Target, UPF0122 protein Selsp_1448 from Selenomonadaceae: MLERLFHLAELFDMYGMLLTEKQRRCLELHLFGDFSLAEVGEAVGVSRQAAYDIIHRSEQALEGYEEKLGLLRRLAKEHEELAAIGEAIRKLRTEENDAAIEAVLQRISRLLGAQREVQHDF

Starting nanobody binder, numbered sequentially along its chain: QLQLVESGGGLVQAGGSMRLSCAASGTISPYWMGWHRQAPGKQRELVAKIYEDVAAYDDSVKGRFTISRDNTKNTVYLQMNSLKVEDTAVYYCAASSYRLGGETYWGQGTQVTVSS

The two are predicted to dock like this:
Amino acid sequence: MLERLFHLAELFDMYGMLLTEKQRRCLELHLFGDFSLAEVGEAVGVSRQAAYDIIHRSEQALEGYEEKLGLLRRLAKEHEELAAIGEAIRKLRTEENDAAIEAVLQRISRLLGAQREVQHDF
Amino acid sequence: QLQLVESGGGLVQAGGSMRLSCAASGTISPYWMGWHRQAPGKQRELVAKIYEDVAAYDDSVKGRFTISRDNTKNTVYLQMNSLKVEDTAVYYCAASSYRLGGETYWGQGTQVTVSS
Repeated sequence: MLERLFHLAELFDMYGMLLTEKQRRCLELHLFGDFSLAEVGEAVGVSRQAAYDIIHRSEQALEGYEEKLGLLRRLAKEHEELAAIGEAIRKLRTEENDAAIEAVLQRISRLLGAQREVQHDF
Repeated sequence: QLQLVESGGGLVQAGGSMRLSCAASGTISPYWMGWHRQAPGKQRELVAKIYEDVAAYDDSVKGRFTISRDNTKNTVYLQMNSLKVEDTAVYYCAASSYRLGGETYWGQGTQVTVSS
């Protein structure tokens, strides 16, 4: 349950702009606003059954986009690789190369930070 | 880390009205915001929630309570009308971000006491 919600949230952040406005709205309210199907239907002006169908199809569409494009998997793999490269570079540090190592680590840190910018903590 | 501070609680006669406020330390616009309450010896329960401009309510307060938000002031409100003794509880403001692992931030709570 909770793992699926987090997975759908990642898919929505990656691919939500590919959904119709109605699909996005229904999915946002139900998954992220914790609104019941009846409440979603009332807010969007459709029946409970229509809200269910829209949400179900929207979830399937998001899953299908990741299946075909794999952008989340690629981002996760790139994050792992950058972290591993950073760790390996730290082990090469010496007095003679300290400045160069620090410059590389800063660039890796910026790339890892850019991947986290999609997530906001207010 | 978002910090939430409730205010506006106190003692009120049954049938009266009260408005609770929840001030946030940062921007609330992307958050799911809610009011929960906990009566002595009972579990905390969701009373009202709002996401963007859509609100929903527990059946026990529908028609009597109104949740609203002012994103320019980073504040959420709970207008409580036709108060009943059963509404007596500590009221908590909550914020949840589904994009940040579903973490929920809680206020300290404000006491609402409805006397007969």

Every structure here, and every gain, loss or tie, is computed rather than measured.

## Mutant 1

Q: The binder's Lys49, in CDR2, hydrogen-bonds to the backbone of target Asp34, rests on Phe35 and forms a salt bridge with Glu39. Binder Tyr57 has no lasting contact. Does swapping Lys49 to Leu and Tyr57 to His gain or lose affinity?

A: It loses predicted affinity, so the starting design stays. No reliable binding pose emerges. Leucine cannot replace lysine's polar bonds, a plausible cause, though either swap could be responsible.

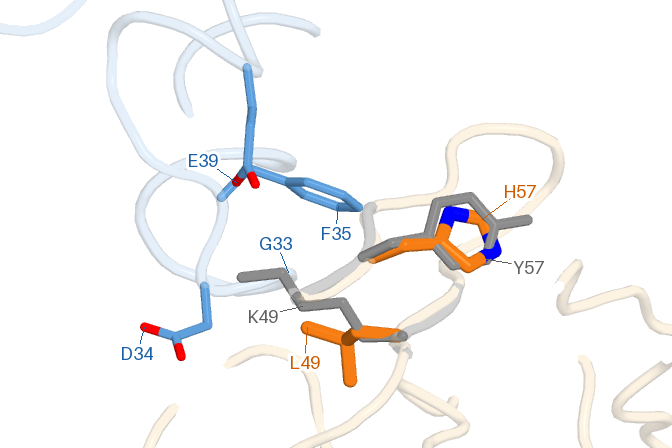
Lys49 to Leu and Tyr57 to His, overlaid on the earlier pose, with old side chains gray, new ones orange and target Gly33, Asp34, Phe35 and Glu39 blue. Throughout, dashed lines are the polar contacts of just the one model drawn; the description keeps to bonds found in a majority of the models.

## Mutant 2

Q: Binder Asp53 pairs with target Arg25, and binder Ala56 lies against target Phe35 and Glu39. Which direction does binding move with Asp53 to Trp and Ala56 to Ile?

A: Predicted binding moves downward. The mutant's placement is uncertain, but losing the salt bridge or crowding CDR2 could explain the drop.

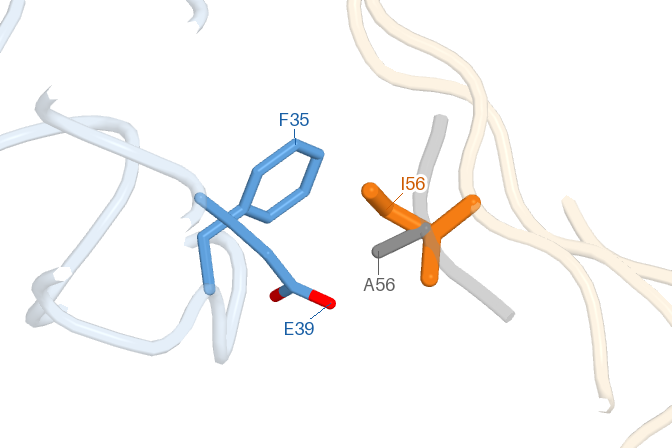
Ala56 to Ile, beside target Phe35 and Glu39.

## Mutant 3

Q: Binder Ser97, in CDR3, makes no consistent contact. Does Ser97 to Gly improve, impair or maintain binding?

A: It is predicted to maintain binding, and is not kept. Glycine finds no regular partner either, suggesting that the serine side chain contributes little.

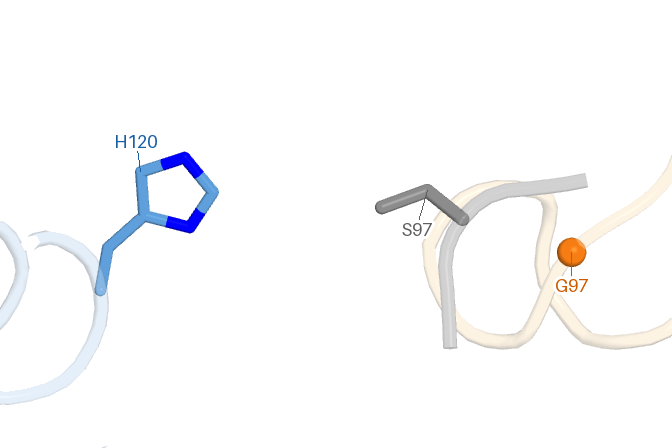
Ser97 to Gly, with target His120.

## Mutant 4

Q: Binder Val54 nestles among target Leu29, Phe35 and Ala43, while binder Leu100 touches target His120. Is Val54 to Leu with Leu100 to His an upgrade?

A: No, it is a predicted downgrade. There is no trustworthy pose to inspect. Leucine may fit valine's nonpolar niche poorly, but the histidine could also be at fault.

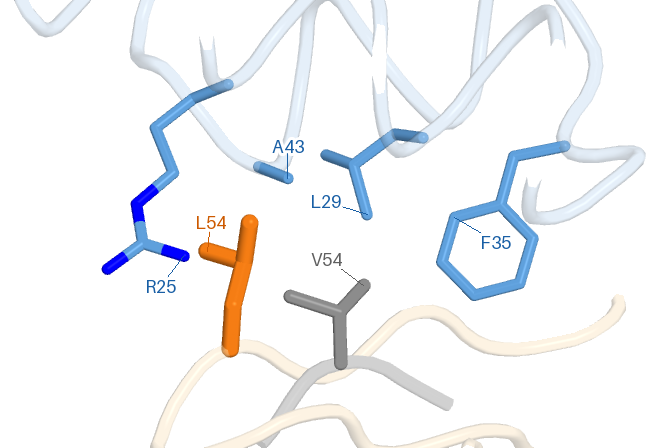
Val54 to Leu, among target Arg25, Leu29, Phe35 and Ala43.

## Mutant 5

Q: Binder Tyr31, in CDR1, has no stable contact, and binder Val54 meets target Leu29, Phe35 and Ala43. Does Tyr31 to Phe with Val54 to Glu gain or lose affinity?

A: Neither; predicted affinity is about unchanged, and neither swap is kept. Phe31 stays unengaged. Glu54 retains valine's contacts and adds a salt bridge to target Arg25, while binder Tyr51 loses target Phe35. The bridge may offset the cost of placing a charge among nonpolar residues.

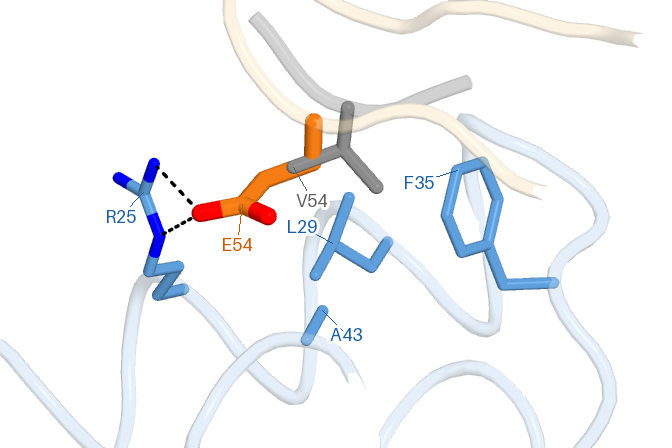
Val54 to Glu, among target Arg25, Leu29, Phe35 and Ala43.

## Mutant 6

Q: Binder Lys49 engages target Asp34, Phe35 and Glu39, while binder Gly102 grazes target Phe6. How does affinity with Lys49 to Leu and Gly102 to Tyr compare with the best design so far?

A: It is predicted to be lower. No dependable pose is found. Both mutants carrying Leu49 suffer, which points to the lysine's value without isolating it.

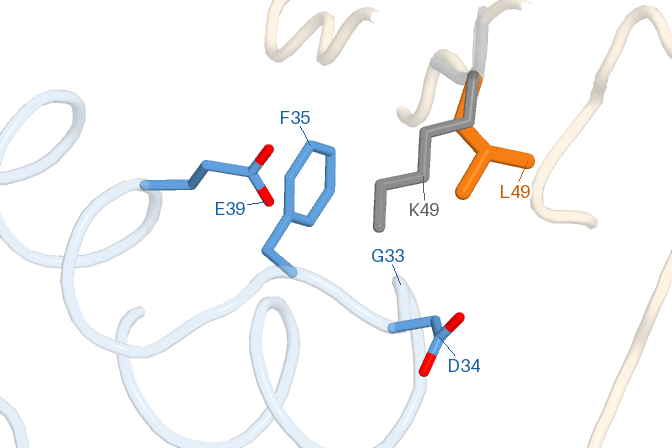
Lys49 to Leu, overlaid on the earlier pose, with target Gly33, Asp34, Phe35 and Glu39.

## Mutant 7

Q: Binder Val54 sits against target Leu29, Phe35 and Ala43. Which way does binding move with Val54 to Met alone?

A: Downward, in the prediction. The pose is unresolved, but the loss belongs to this swap. A longer side chain may fit poorly when it lacks glutamate's compensating salt bridge.

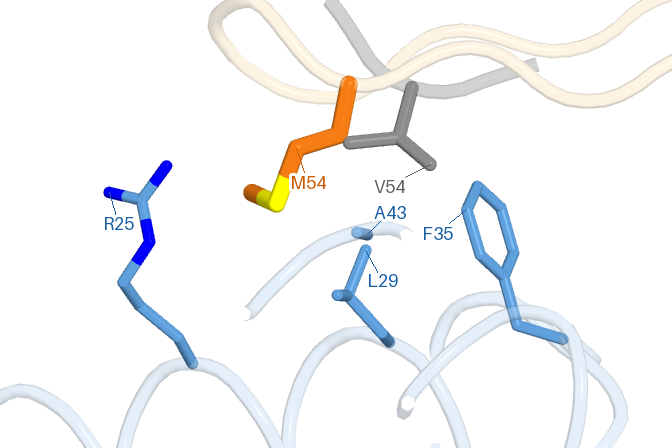
Val54 to Met, among target Arg25, Leu29, Phe35 and Ala43.

## Mutant 8

Q: Binder Tyr51 lies on target Glu28, Gly33 and Phe35, and binder Val54 on target Leu29, Phe35 and Ala43. Does Tyr51 to Ile with Val54 to Pro improve, impair or maintain binding?

A: It is expected to impair binding. The binder cannot be placed with confidence. Removing the broad ring may cost packing, and proline may distort CDR2.

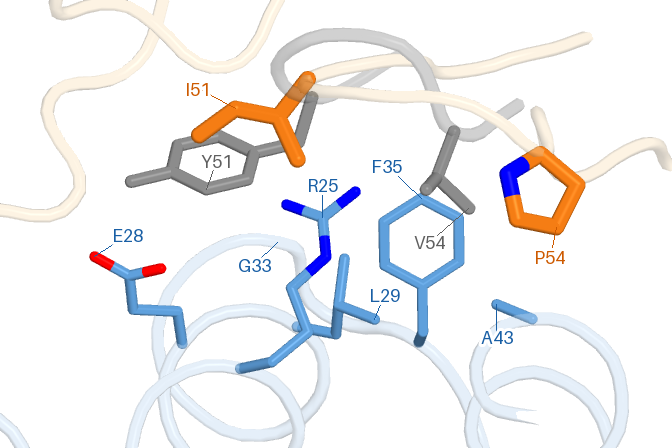
Tyr51 to Ile and Val54 to Pro, overlaid on the earlier pose, with target Glu28, Leu29, Gly33, Phe35 and Ala43.

## Mutant 9

Q: Neither Tyr31 nor Tyr105 of the binder touches the target consistently. Is Tyr31 to Asp with Tyr105 to Phe an upgrade?

A: Yes, it is a predicted upgrade, and both swaps carry forward. Asp31 now leans on target Phe32, while binder Phe105 stays unengaged. That makes position 31 the likelier contributor, although the effects cannot be separated.

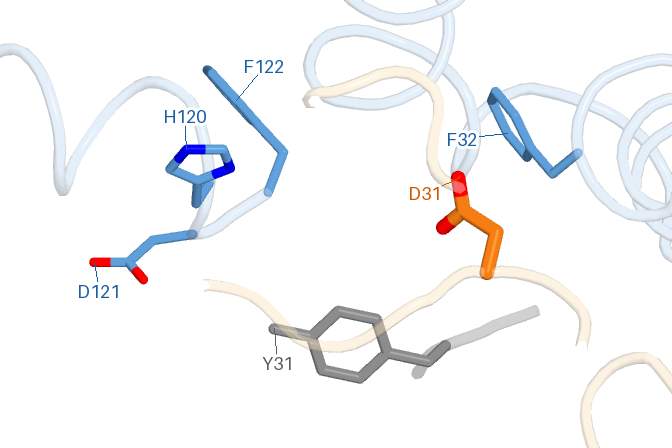
Tyr31 to Asp, with target Phe32, His120, Asp121 and Phe122.

## Mutant 10

Q: Binder Tyr51 now covers target Glu28, Leu29, Phe32 and Gly33. Does Tyr51 to His gain or lose affinity?

A: It loses modelled affinity. Histidine touches the same residues, so the contacts do not explain the loss. Perhaps its smaller, more polar ring covers them less well.

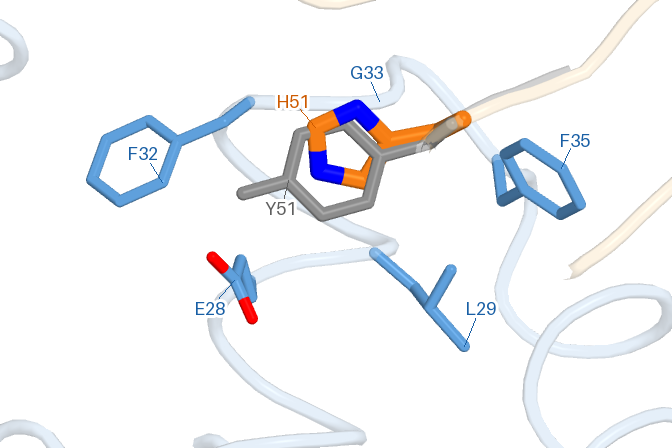
Tyr51 to His, against target Glu28, Leu29, Phe32, Gly33 and Phe35.

## Mutant 11

Q: Binder Tyr98, in CDR3, contacts Leu5, Phe6, Ala9 and Phe32 on the target's helices. Does Tyr98 to Ile gain or lose affinity against the best design so far?

A: It gains predicted affinity and is kept. Ile98 meets target Phe6, Ala9, Leu31 and Phe32, a greasy patch that probably suits a compact, branched side chain.

Shifts elsewhere may contribute. Binder Lys49 gains a hydrogen bond to the target's Gly33 backbone, Tyr51 gains one to target Glu28, and Val54 meets target Ala43. Meanwhile, target Glu39 loses its contacts with binder Lys49 and Ala56, and target Asp34 loses binder Trp32.

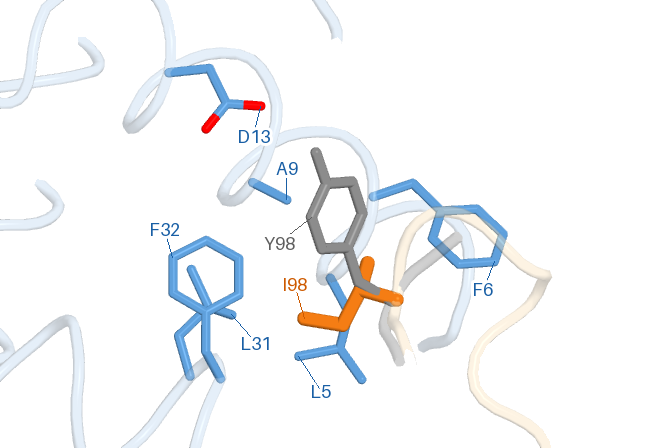
Tyr98 to Ile, with target Leu5, Phe6, Ala9, Asp13, Leu31 and Phe32.

## Mutant 12

Q: Binder Glu52 pairs with target Arg25 but lies near the target's similarly charged Glu28. Binder Ala56 touches target Phe35. Which direction does binding move with Glu52 to Leu and Ala56 to Lys?

A: Computed binding moves upward, and both swaps are kept. Leu52 rests on target Glu28, while Lys56 retains target Phe35 and forms a salt bridge with target Glu39. Relieved repulsion, the new charge pair or both may suit this acidic surface.

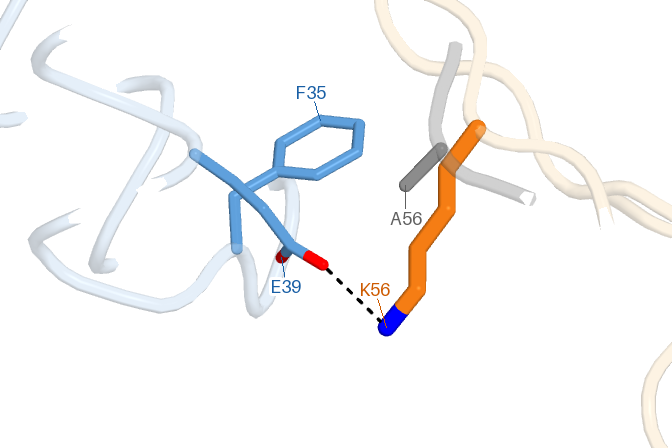
Ala56 to Lys, beside target Phe35 and Glu39.

## Mutant 13

Q: Binder Leu52 touches target Glu28, and binder Ile98 now sits among target Leu5, Phe6, Leu31 and Phe32. Does Leu52 to Ile with Ile98 to Asp improve, impair or maintain binding?

A: It is predicted to impair binding severely. Ile52 disengages, Asp98 keeps only target Leu5 and Phe32, and binder Arg99 leaves target Phe32. A charge in the greasy patch is probably costly, though the other swap may add to the damage.

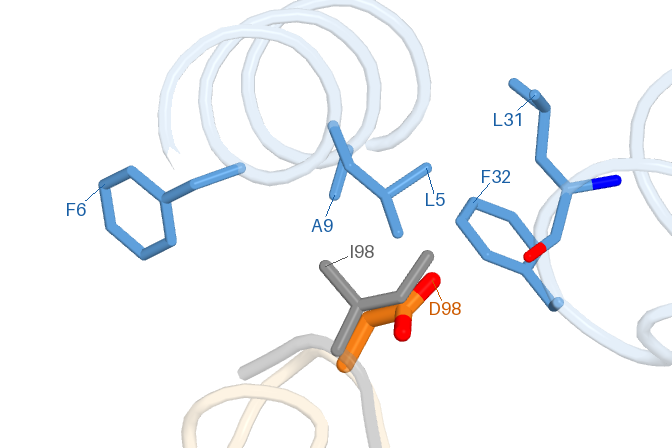
Ile98 to Asp, with target Leu5, Phe6, Ala9, Leu31 and Phe32.

## Mutant 14

Q: Binder Trp32, in CDR1, lies over target Gly33. Is Trp32 to Gln an upgrade?

A: No, it is a computed downgrade. Gln32 still touches Gly33, and binder Arg99 gains target Ala9. However, binder Tyr51 and Lys56 lose target Phe35, and binder Ile98 loses target Leu31. The large ring may brace the surrounding interface.

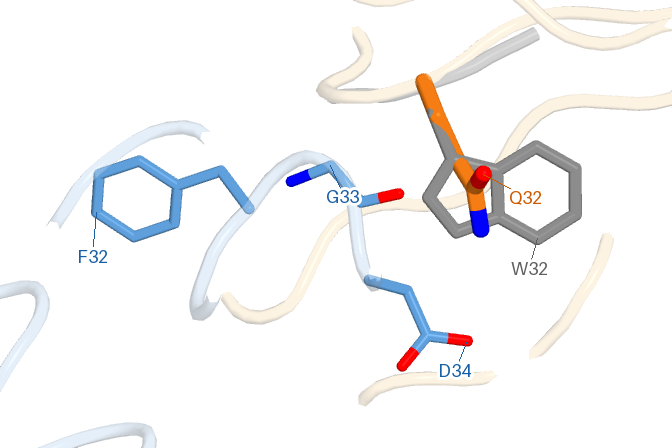
Trp32 to Gln, beside target Phe32, Gly33 and Asp34.

## Mutant 15

Q: Binder Leu52 rests on target Glu28, and binder Gly101 just brushes target Leu2. Does Leu52 to Phe with Gly101 to Ala gain or lose affinity?

A: It loses predicted affinity. Phe52 holds no lasting contact, and Ala101 only skims target Leu2 and Phe6. Lost packing at position 52 or a less flexible CDR3 could be responsible.

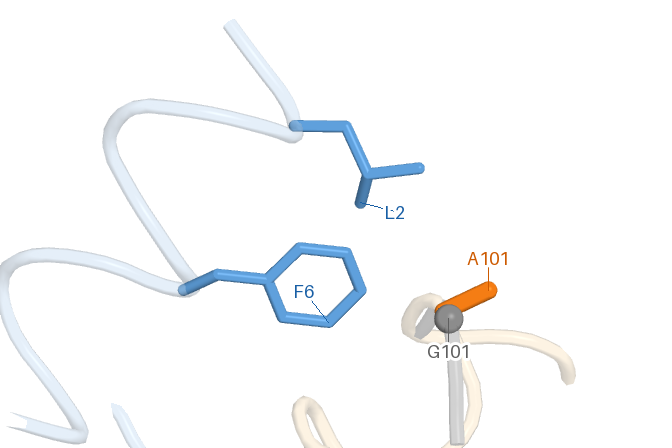
Gly101 to Ala, with target Leu2 and Phe6.

## Mutant 16

Q: Binder Tyr51 spans target Glu28, Leu29, Phe32, Gly33 and Phe35. Binder Ile98 meets target Leu5, Phe6, Leu31 and Phe32. Does Tyr51 to Asp with Ile98 to Trp gain or lose affinity against the best design so far?

A: It loses modelled affinity. Asp51 keeps only target Glu28 and Leu29, and both it and binder Asp31 sit near Glu28's negative charge. Trp98 touches target Leu2, Leu5 and Phe32 and hydrogen-bonds to the Leu31 backbone. Binder Leu52 gains target Arg25 and Leu29, but binder Asp53 loses its salt bridge. Repulsion and lost packing plausibly outweigh the additions.

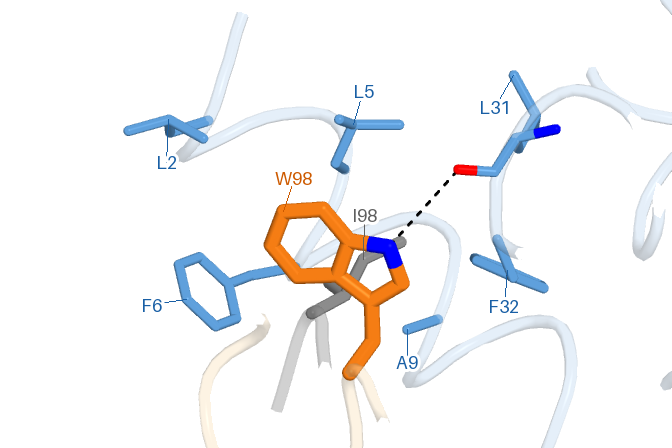
Ile98 to Trp, with target Leu2, Leu5, Phe6, Ala9, Leu31 and Phe32.

## Mutant 17

Q: Binder Val54 still contacts target Leu29, Phe35 and Ala43. Which way does binding move with Val54 to Trp?

A: Predicted binding moves downward. Trp54 spreads across target Arg25, Glu28, Leu29 and Phe35. In the binder, Asp53 loses its salt bridge, and Tyr51 and Leu52 part from target Phe35 and Glu28, respectively. The bulky ring seems to displace its neighbours.

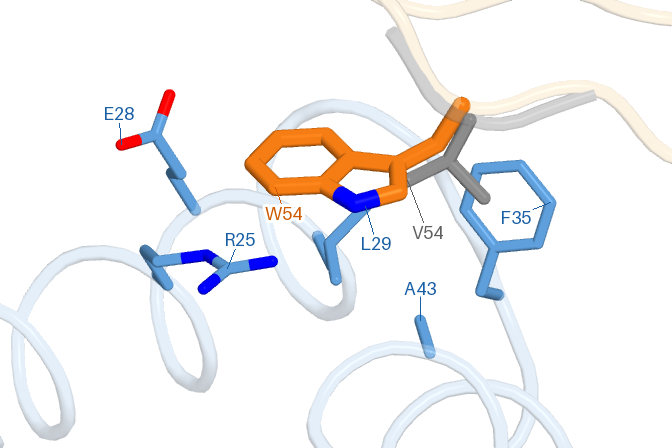
Val54 to Trp, among target Arg25, Glu28, Leu29, Phe35 and Ala43.

## Mutant 18

Q: Binder Tyr51 covers target Glu28, Leu29, Phe32, Gly33 and Phe35. Binder Arg99 pairs with target Asp13 and leans on Phe32. Does Tyr51 to Arg with Arg99 to Asn improve, impair or maintain binding?

A: It is expected to impair binding greatly. No credible pose results. Losing the aromatic ring, the salt bridge or both is the likely cause.

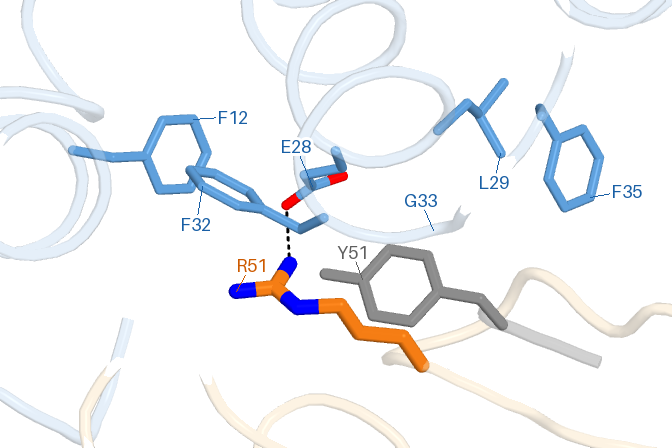
Tyr51 to Arg, with target Phe12, Glu28, Leu29, Phe32, Gly33 and Phe35.

## Mutant 19

Q: Binder Trp32 touches target Gly33, and binder Ile98 contacts target Leu5, Phe6, Leu31 and Phe32. Is Trp32 to His with Ile98 to Met an upgrade?

A: No, it is a large predicted downgrade. His32 keeps Gly33 and hydrogen-bonds to the target's Phe32 backbone, but Met98 retains only target Phe6. Binder Asp31 and Arg99 leave target Phe32, with Arg99 picking up target Phe122, and binder Lys49 loses its bond to the target's Asp34 backbone. Together, the swaps appear to loosen the packing around target Phe32.

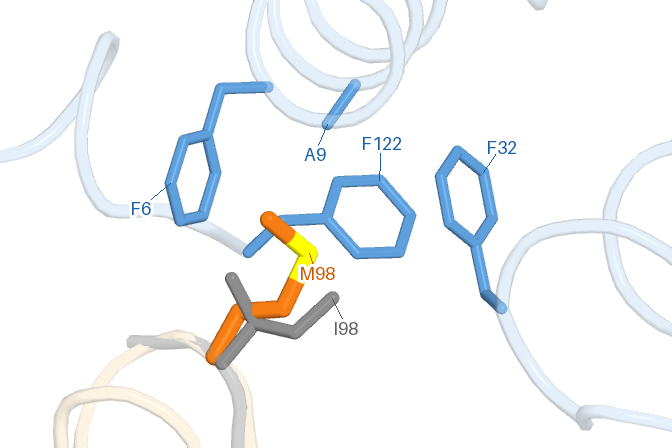
Ile98 to Met, with the old binder overlaid on the new pose, beside target Phe6, Ala9, Phe32 and Phe122.

## What this target wants

The best design is mutant 12, which carries Tyr31 to Asp, Glu52 to Leu, Ala56 to Lys, Tyr98 to Ile and Tyr105 to Phe. It is predicted to bind far better than the start, with a confidently modelled interface.

Final sequence: QLQLVESGGGLVQAGGSMRLSCAASGTISPDWMGWHRQAPGKQRELVAKIYLDVAKYDDSVKGRFTISRDNTKNTVYLQMNSLKVEDTAVYYCAASSIRLGGETFWGQGTQVTVSS

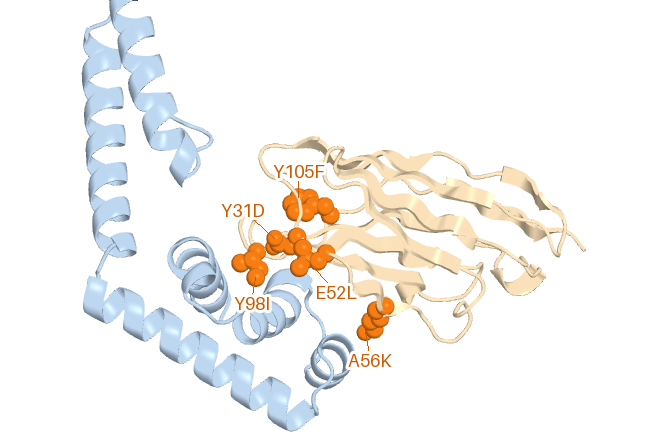
The final complex, with the target pale blue, the binder pale orange and side chains that differ from the start as orange spheres.

The predictions favor close nonpolar packing around target Phe32 and Phe35. In the binder, that means an aromatic Tyr51, a large Trp32, a small Val54 and a branched Ile98.

They also favor complementary charges around that core: binder Lys49 with target Asp34 and the nearby backbone, Asp53 with target Arg25, Lys56 with target Glu39, and Arg99 with target Asp13. Binder Leu52 offers an uncharged neighbour to target Glu28, and binder Asp31 adds contact with target Phe32. These preferences rest on paired swaps, so each is less certain.

The predictions disfavor larger nonpolar residues at binder position 54 and replacing the rings of Trp32 or Tyr51. Paired swaps also argue against a negative charge at position 98 or at positions 51 and 52, beside target Glu28.